Edits to a helical minibinder against a heptose phosphate guanylyltransferase

The surface that the binder covered on its target, D-glycero-alpha-D-manno-heptose 1-phosphate guanylyltransferase, was made mostly of loops, with some strand alongside and a helix at one edge. It offered exposed backbone, nonpolar side chains and a few charges to a 64-residue minibinder built from two helices and a connecting loop. All structures and outcomes described here were computed, and none was measured experimentally.

Target sequence: MTDTSRPRRAMVLAAGLGTRMRPLTETMPKPLVKVGGRALLDHMLDRLADQGVEEAIVNVHYLADQIKAHTANRKKPKVTISDESGQILGTGGGVVKALPLLGNAPFFHVNSDSIWIEGPKPNLERMAGSFDPARMDVLLLMAATATSIGYDGLGDYAMLTDGSLQRRKERLVAPFVYAGVAVLSPKLFADAPQGEFSLTKLFDRAEEAGRLHGLRMEGTWMHVGTPDAIAEAERAVLLSSA

Starting binder: MSIPRIKRQIKKVKRYIKELEEYKEDKKKKGDDKDEVEDIMVDNFKEILEQLLDRLEALLRQMQ

In silico complex, binder last:
């Protein structure tokens, strides 16, 4: 009965400029930057495949040809390119463009550069099992602000006992940061703007409606935001195997 | 697990504790203690951070 609720498709964000990763990203898109010998994009695609995702819709813009070439021969998951070159859609508009490819069931929505050390159970498995369309339109993976590697920000959300999220107040430190991994209902986009908009607009609507939920990450999130963070992430991966 | 990483973590956690304390002090100065749920959540998060800090400092002492 729950087998049909497991996401079979994913939106994978690979269109960003990666400016904080310069000079590396002057000639290479950030999703192709390697950690532990494997591109950030491949870390994510492999995890999606392990969880039964059959097709990943990868959006592209900056250095699009390199991402297209990198994914051309990937079989699991099958990669379909959503080419946003020549138009500015924002994160929300990008999903609207890709909706015909994403289908009518809940789907994973992921930043291609999100990477973490797993806990006892894979987090994508935990997210698929926790998504409940009766209670939520959005499920966000929440990393611990204090223990995330390479993260120095103030966090994004507090989480109530029922799993619902509240956005951080301006002057607070929040216990959780959004790790860039979500399960989204297509219903979230029913009244979406046309053209360019941020997906955050729809997350805010879901929060106001009580339909924005979070799942605490097991393991450790790694914020690979700068070239110095690459070495820290690689060291963390190495030490976690000992 | 390296000494430099543990020191960076300690500095970060101390900063978060300080920011939560400053938030509580600013709220007290303004006489704005209307949100009891927020006060409980802030106190709980601060306690978690203090426990984490104790563990990190103990680990650092062991590693020299």
């Amino acid at each position: 009965m729950t087998d049909t609720s497991r996401p079979r498709r994913a939106m994978v964000l690979a269109a960003g400029l990666g400016t904080r990763m310069r000079p590396l990203t002057e000639t290479m898109p950030k999703p192709l930057v390697k950690v532990g010998g494997r591109a950030l994009l491949d870390h994510m695609l492999d995890r999606l495949a392990d969880q039964g995702v059959e097709e990943a819709i990868v959006n592209v813009h900056y250095l699009a040809d390199q991402i297209k070439a990198h994914t051309a021969n990937r079989k699991k998951p099958k990669v379909t390119i959503s080419d946003e070159s020549g138009q500015i859609l924002g994160t929300g508009g990008g999903v609207v463009k890709a909706l015909p490819l994403l289908g009518n069931a809940p789907f994973f929505h992921v930043n291609s550069d999100s990477i973490w050390i797993e806990g006892p159970k894979p987090n994508l498995e935990r997210m698929a099992g926790s998504f409940d369309p009766a209670r939520m339109d959005v499920l966000l993976l929440m990393a611990a602000t204090a223990t995330s590697i390479g993260y120095d920000g103030l966090g994004d959300y507090a989480m109530l006992t029922d799993g619902s999220l509240q956005r951080r107040k301006e002057r607070l430190v929040a216990p959780f940061v959004y790790a860039g991994v979500a399960v989204l209902s297509p219903k979230l986009f029913a009244d979406a703007p046309q053209g360019e908009f941020s997906l955050t607009k729809l997350f805010d609507r879901a929060e106001e409606a009580g339909r924005l939920h979070g799942l605490r990450m097991e393991g450790t999130w790694m914020h690979v935001g700068t070239p110095d963070a690459i070495a820290e992430a690689e060291r963390a991966v190495l030490l976690s195997s000992a | 697990m390296s000494i430099p990483r543990i020191k960076r973590q300690i500095k970060k956690v101390k900063r978060y504790i300080k920011e939560l304390e400053e938030y509580k002090e600013d709220k007290k100065k303004k006489g704005d203690d209307k949100d009891e749920v927020e006060d409980i959540m802030v106190d709980n998060f601060k306690e978690i951070l203090e426990q984490l800090l104790d563990r990190l400092e103990a680990l650092l002492r062991q590693m020299q």

At the outset, binder helix 1 ran along the target loop from T145 to G153 and on to L172 and V173. Helix 2 met the target's A158 and L160, in a strand, and the loop residues K169 and V173 to P175. Each mutant was made from, and compared with, the best design so far, called the template. Edits always refer to binder positions.

1. K12Y and Y23Q, both in helix 1, together gave a large predicted loss. In the template, K12 hydrogen-bonded to the target backbone at T145, A146, S148 and Y151 and packed against A146, while Y23 lay on the target's L172. The mutant could not be placed on the target with confidence, so its contacts were unknown. Tyrosine lacks the ammonium group with which lysine engages backbone carbonyls, and glutamine offers less nonpolar surface than tyrosine, so either edit could have contributed.

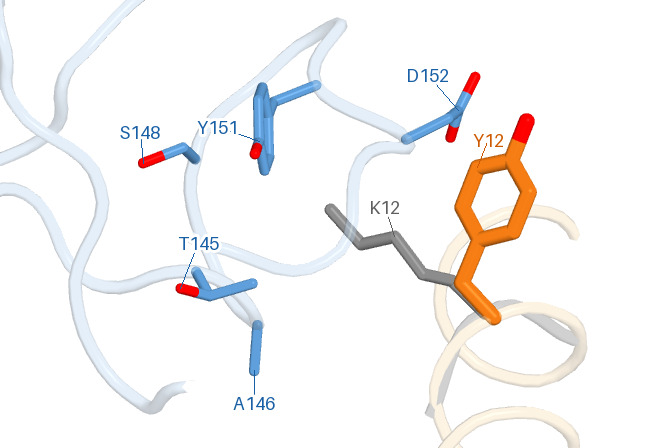
K12Y near target T145, A146, S148, Y151 and D152, with the mutant laid onto the earlier design's pose, the old side chain in gray, the new one in orange and target residues in blue. In every panel, a dashed line is a polar contact in that particular model; a bond that most other predictions lack is treated as absent in the text.

2. D35A, in the binder's loop, was predicted to be neutral. The aspartate had formed a salt bridge with the target's K169, and alanine made no lasting contact. An exposed ion pair competes with water and often contributes little, and the binder's E38 also paired with K169, which may have made this one redundant. The template was unchanged.

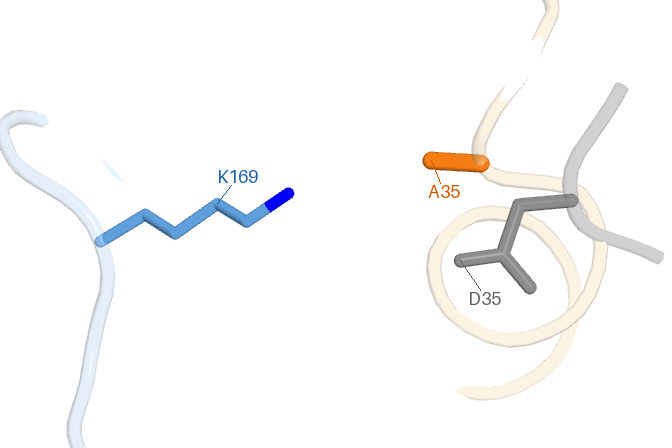
D35A and the target's K169.

3. With K12Q alone, the modelled interaction became much weaker. No reliable bound arrangement remained, showing that an edit at position 12 was enough to upset the complex. Glutamine can donate hydrogen bonds, but it is neutral and shorter than lysine. It probably could not replace a charged tip reaching in among the backbone oxygens of the target loop.

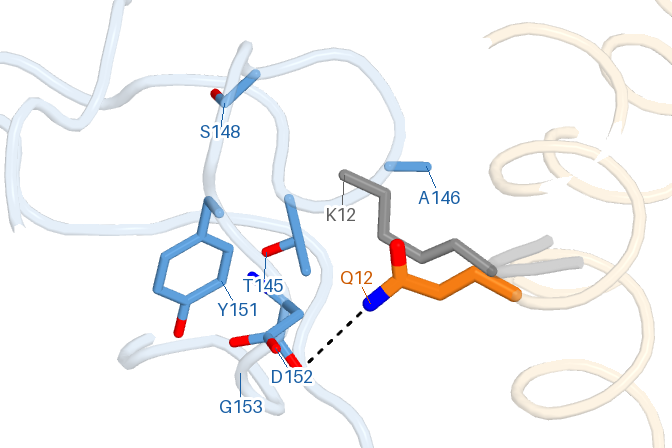
K12Q with target T145, A146, S148 and Y151 to G153.

4. D32E in the loop and I48Y in helix 2 produced a predicted gain. Neither original residue had held a steady contact with the target. E32, longer by a methylene, reached a salt bridge with the target's R171, and the bulkier Y48 just grazed A146 and T147. Extra reach at the margins of the interface may have helped, but the edits were never tested apart, so neither could take the credit. Both were carried forward in the new template.

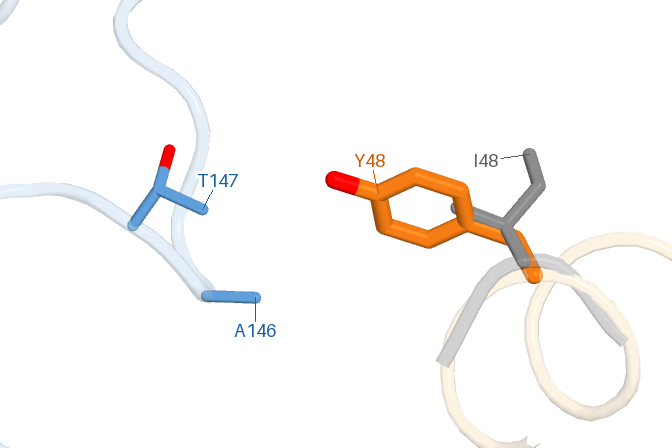
I48Y beside target A146 and T147.

5. The mutant carrying F45Y and L49H, both in helix 2, was far less likely to bind, by the model. F45 had packed against the target's V173, A174 and P175, whereas L49 had only brushed A146. The model found no convincing placement for the mutant. Both edits put polar groups where there had been only hydrocarbon, and burying such groups without partners is costly, although their separate effects were unknown.

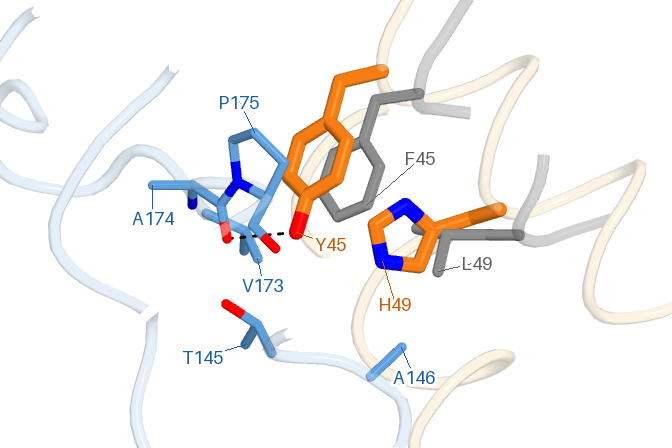
F45Y and L49H with target T145, A146 and V173 to P175.

6. K12S was predicted to be strongly deleterious. Once again the binder had no well-defined position on the target. Serine's hydroxyl sits close to the helix and is unlikely to span the distance to the backbone that lysine bonded. Taken with K12Q, this suggested that being polar was not sufficient at this position.

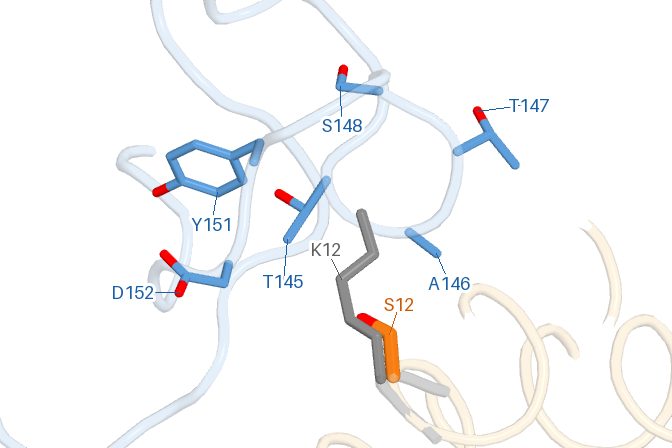
K12S with target T145 to S148, Y151 and D152.

7. M41D, in helix 2, weakened the modelled interaction. Methionine had rested on the target's strand residues A158 and L160, and aspartate kept no steady contact there. A long, flexible, nonpolar side chain suits such a patch, whereas a short carboxylate gives up the packing and prefers to stay in water.

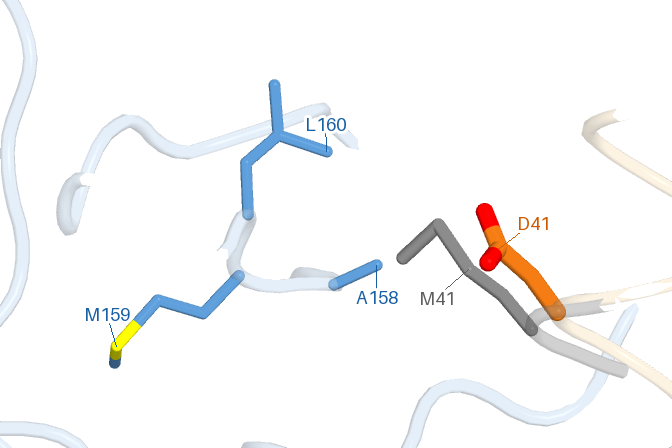
M41D opposite target A158, M159 and L160.

8. Combining Y23F and K30F in helix 1 led to a predicted loss. F23 packed on the target's R171 and L172, just as tyrosine did in this template. K30 had sat close to the like charge of R171, and F30 lost touch with the target. Keeping the packing while removing an apparent repulsion might have looked helpful, so the contacts did not explain the result, nor could it be assigned to either edit.

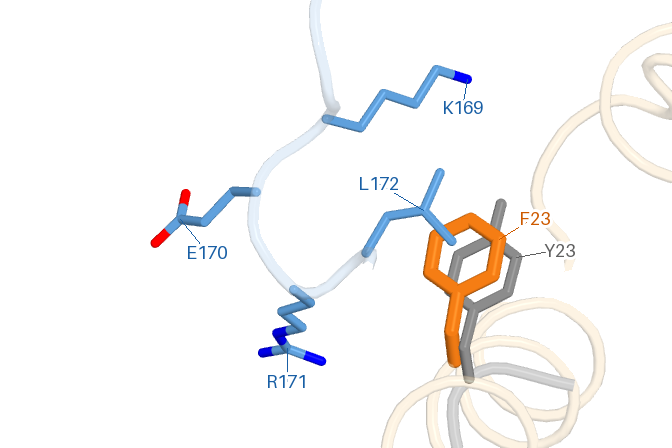
Y23F beside target K169, E170, R171 and L172.

9. Y16L in helix 1, paired with E38R in helix 2, made binding much less likely, by the model. Y16 had packed on the target's T145, A146 and V173 and hydrogen-bonded to the backbone of G153, and E38 had both packed against K169 and formed a salt bridge with it. The mutant's own contacts could not be determined with confidence. Leucine has neither the ring nor the hydroxyl of tyrosine, and arginine would bring a positive charge toward K169, so each edit offered a plausible cause.

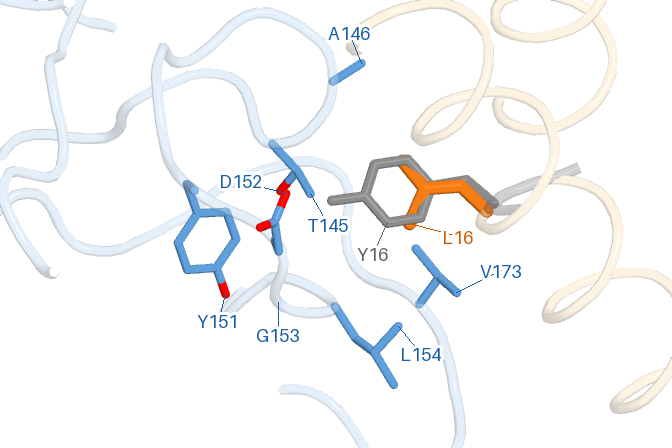
Y16L with target T145, A146, Y151 to L154 and V173.

10. A large predicted loss followed from Y23V together with M41D. V23 still touched the target's R171 and L172, while D41 again gave up A158 and L160. M41D alone had cost less on the same template, which suggested that Y23V added to the damage. Valine covers less surface than tyrosine and is less comfortable in a helix, either of which could matter even with the same neighbours.

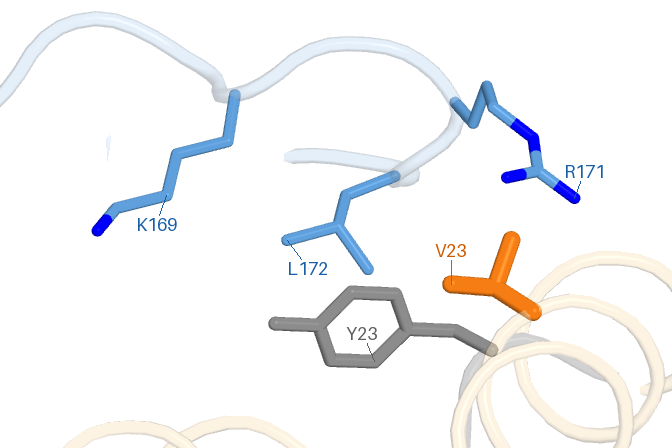
Y23V near target K169, R171 and L172.

11. K12R and R15N, a turn apart in helix 1, were predicted to be highly deleterious. In the template, R15 hydrogen-bonded to the backbone of the target's D152, next to the stretch held by K12. No dependable model of the bound mutant emerged. Arginine preserved the charge at position 12, but its broad, flat guanidinium may not fit where a compact ammonium did. Asparagine may also have been too short to reach D152, so this was not a clean test of arginine.

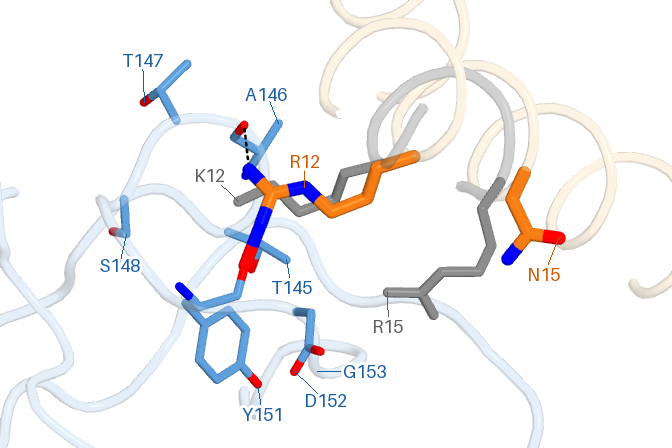
K12R and R15N with target T145 to S148 and Y151 to G153.

12. The single edit Y23N left the binder less likely to bind, by the model. Asparagine kept contact with the target's L172 but lost the packing on R171. A small amide probably could not cover both the leucine and the arginine side chain as the tyrosine ring had.

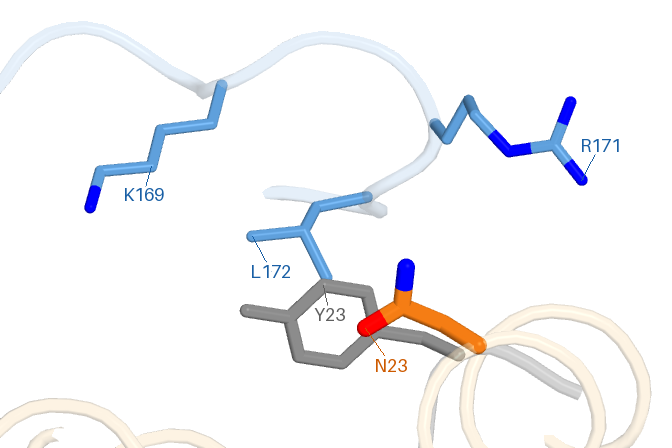
Y23N near target K169, R171 and L172.

13. With R8Y and V13K, both in helix 1, the modelled interaction grew weaker. R8 had formed a salt bridge with the target's E232 while lying near the like charge of R235; Y8 instead hydrogen-bonded to D152. V13 had scarcely reached A146, whereas K13 packed on it and bonded to its backbone. Elsewhere, the binder's R5 lost its packing on the target's I149, and the binder's Q9 lost its own bond to the A146 backbone. The new contacts therefore seemed to come at the expense of existing ones, though which edit was responsible remained open.

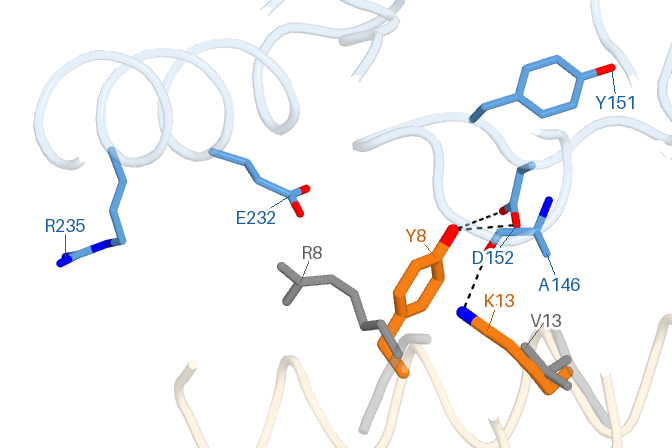
R8Y and V13K with target A146, Y151, D152, E232 and R235.

14. F45I and L52V, in helix 2, brought a large predicted loss. F45 had covered the target's V173 to P175, L52 had lightly touched A146 and T147, and the mutant's position on the target was uncertain. Both replacements were nonpolar but smaller and beta-branched, which could loosen the packing or strain the helix. As in mutant 5, F45 was a natural suspect, but it had not been edited alone.

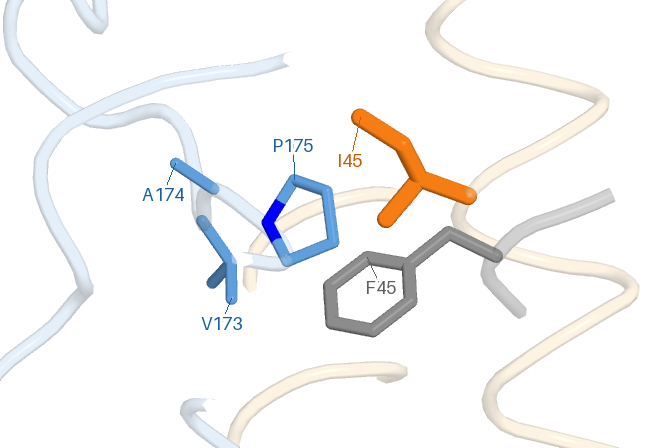
F45I against target V173, A174 and P175.

15. R8K made no appreciable difference to predicted binding. The salt bridge to the target's E232 dwindled to a glancing contact, and the close approach to R235 disappeared. These effects may have cancelled, or this edge of the interface may simply have mattered little. The template kept R8.

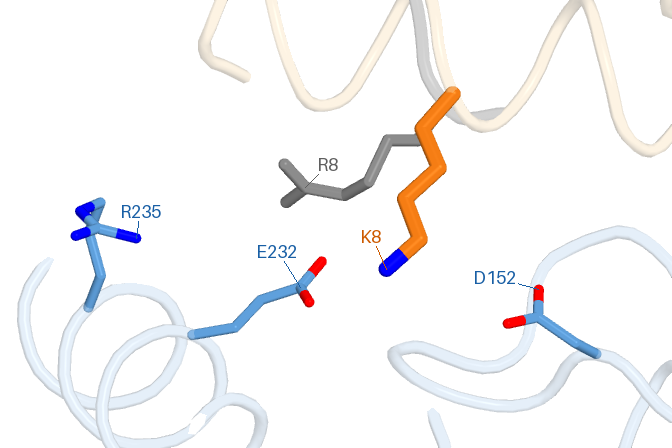
R8K with target D152, E232 and R235.

16. E38K on its own was predicted to be strongly deleterious. The packing and salt bridge with the target's K169 were lost. K38 paired with the target's E170 instead, and the binder's L20 gained contact with L172, but neither made up the difference. The likely reading was that this position needed to complement K169, and that one salt bridge could not simply be traded for another.

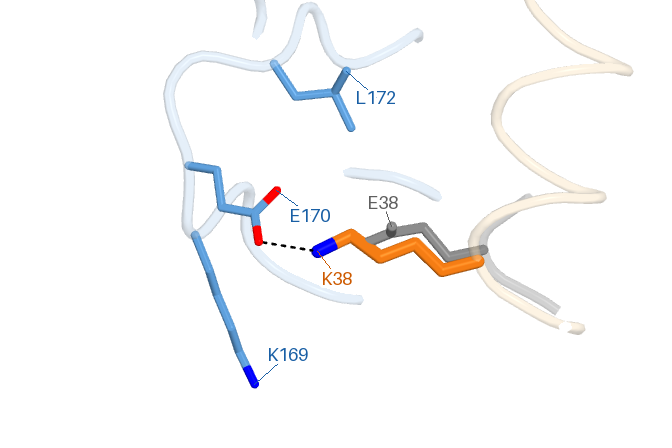
E38K near target K169, E170 and L172.

17. E19I, in helix 1, strengthened the modelled interaction. Glutamate had packed only on the target's V173, whereas isoleucine packed on both L172 and V173, and the binder's M41 also picked up contact with the target's M159. Replacing a carboxylate with hydrocarbon beside these nonpolar residues probably improved the fit and eased the removal of water. This mutant became the template, with D32E and I48Y retained.

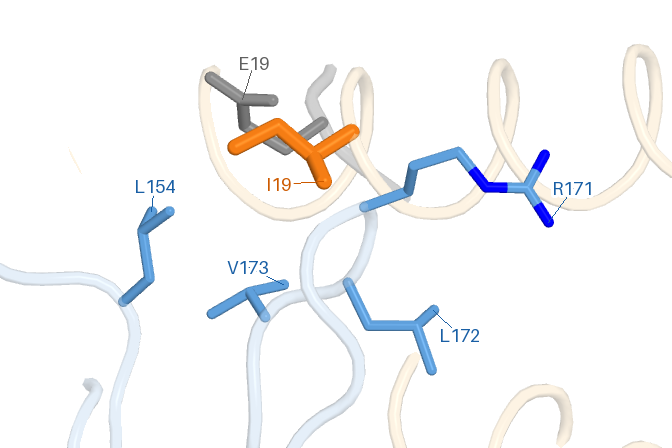
E19I with target L154, R171, L172 and V173.

18. K12Y combined with Y16F resulted in a large predicted loss. Y12 gave up the lysine's backbone bonds, packing instead on the target's D152 and bonding to the backbone of G153. F16 stayed on T145, L154 and V173 but lost A146 and, having no hydroxyl, its bond to G153. The binder's R15 also let go of D152, and its L52 of T147. The result agreed with the earlier losses at position 12, although the share due to Y16F was unknown.

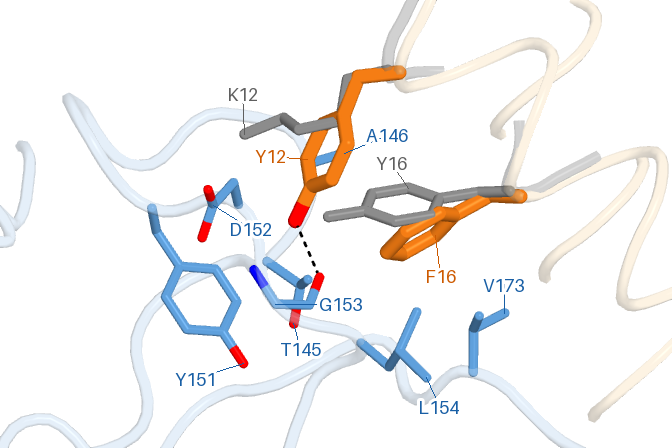
K12Y and Y16F with target T145, A146, Y151 to L154 and V173.

The best design overall was mutant 17, which carried E19I, D32E and I48Y. It had a confidently modelled interface and was far more likely to bind than the starting design, by the model.

Final binder: MSIPRIKRQIKKVKRYIKILEEYKEDKKKKGEDKDEVEDIMVDNFKEYLEQLLDRLEALLRQMQ

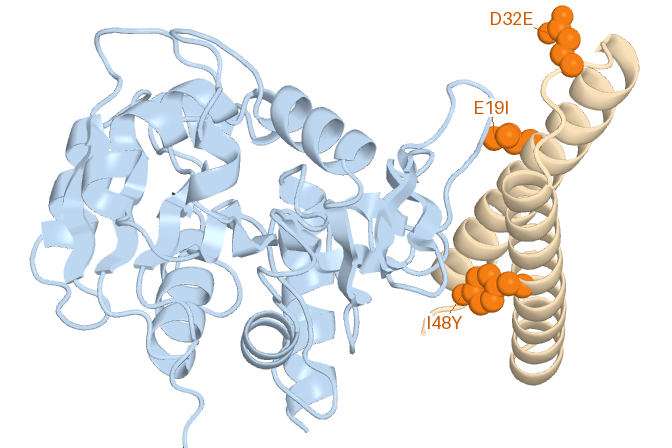
The whole final complex, with the target in pale blue, the binder in pale orange and the side chains that differ from the start as orange spheres.

In this final model, neither E32 nor Y48 held a steady target contact, which left the reason for their joint benefit uncertain. The target's R171 paired with the binder's D26 instead, and the target's E232 with the binder's R5.

The predictions favored, above all, a lysine at binder position 12, bonding to the target backbone at T145, A146, S148 and Y151. Every mutant that replaced it suffered a large predicted loss. They also favored glutamate at 38 facing the target's K169, and nonpolar coverage of the target's hydrophobic surface: isoleucine at 19 on L172 and V173, tyrosine at 23 across R171 and L172, and methionine at 41 on A158 to L160. The binder's R15, Y16 and F45 looked worth keeping for their backbone bonds or ring packing, though they were only edited in pairs. Positions 8 and 35 tolerated the mild edits R8K and D35A. By the model, the things to avoid were a positive charge at 38, an acid at 19 or 41, a small side chain at 23, and new contacts that displace the existing hydrogen bonds to the target's loop backbone.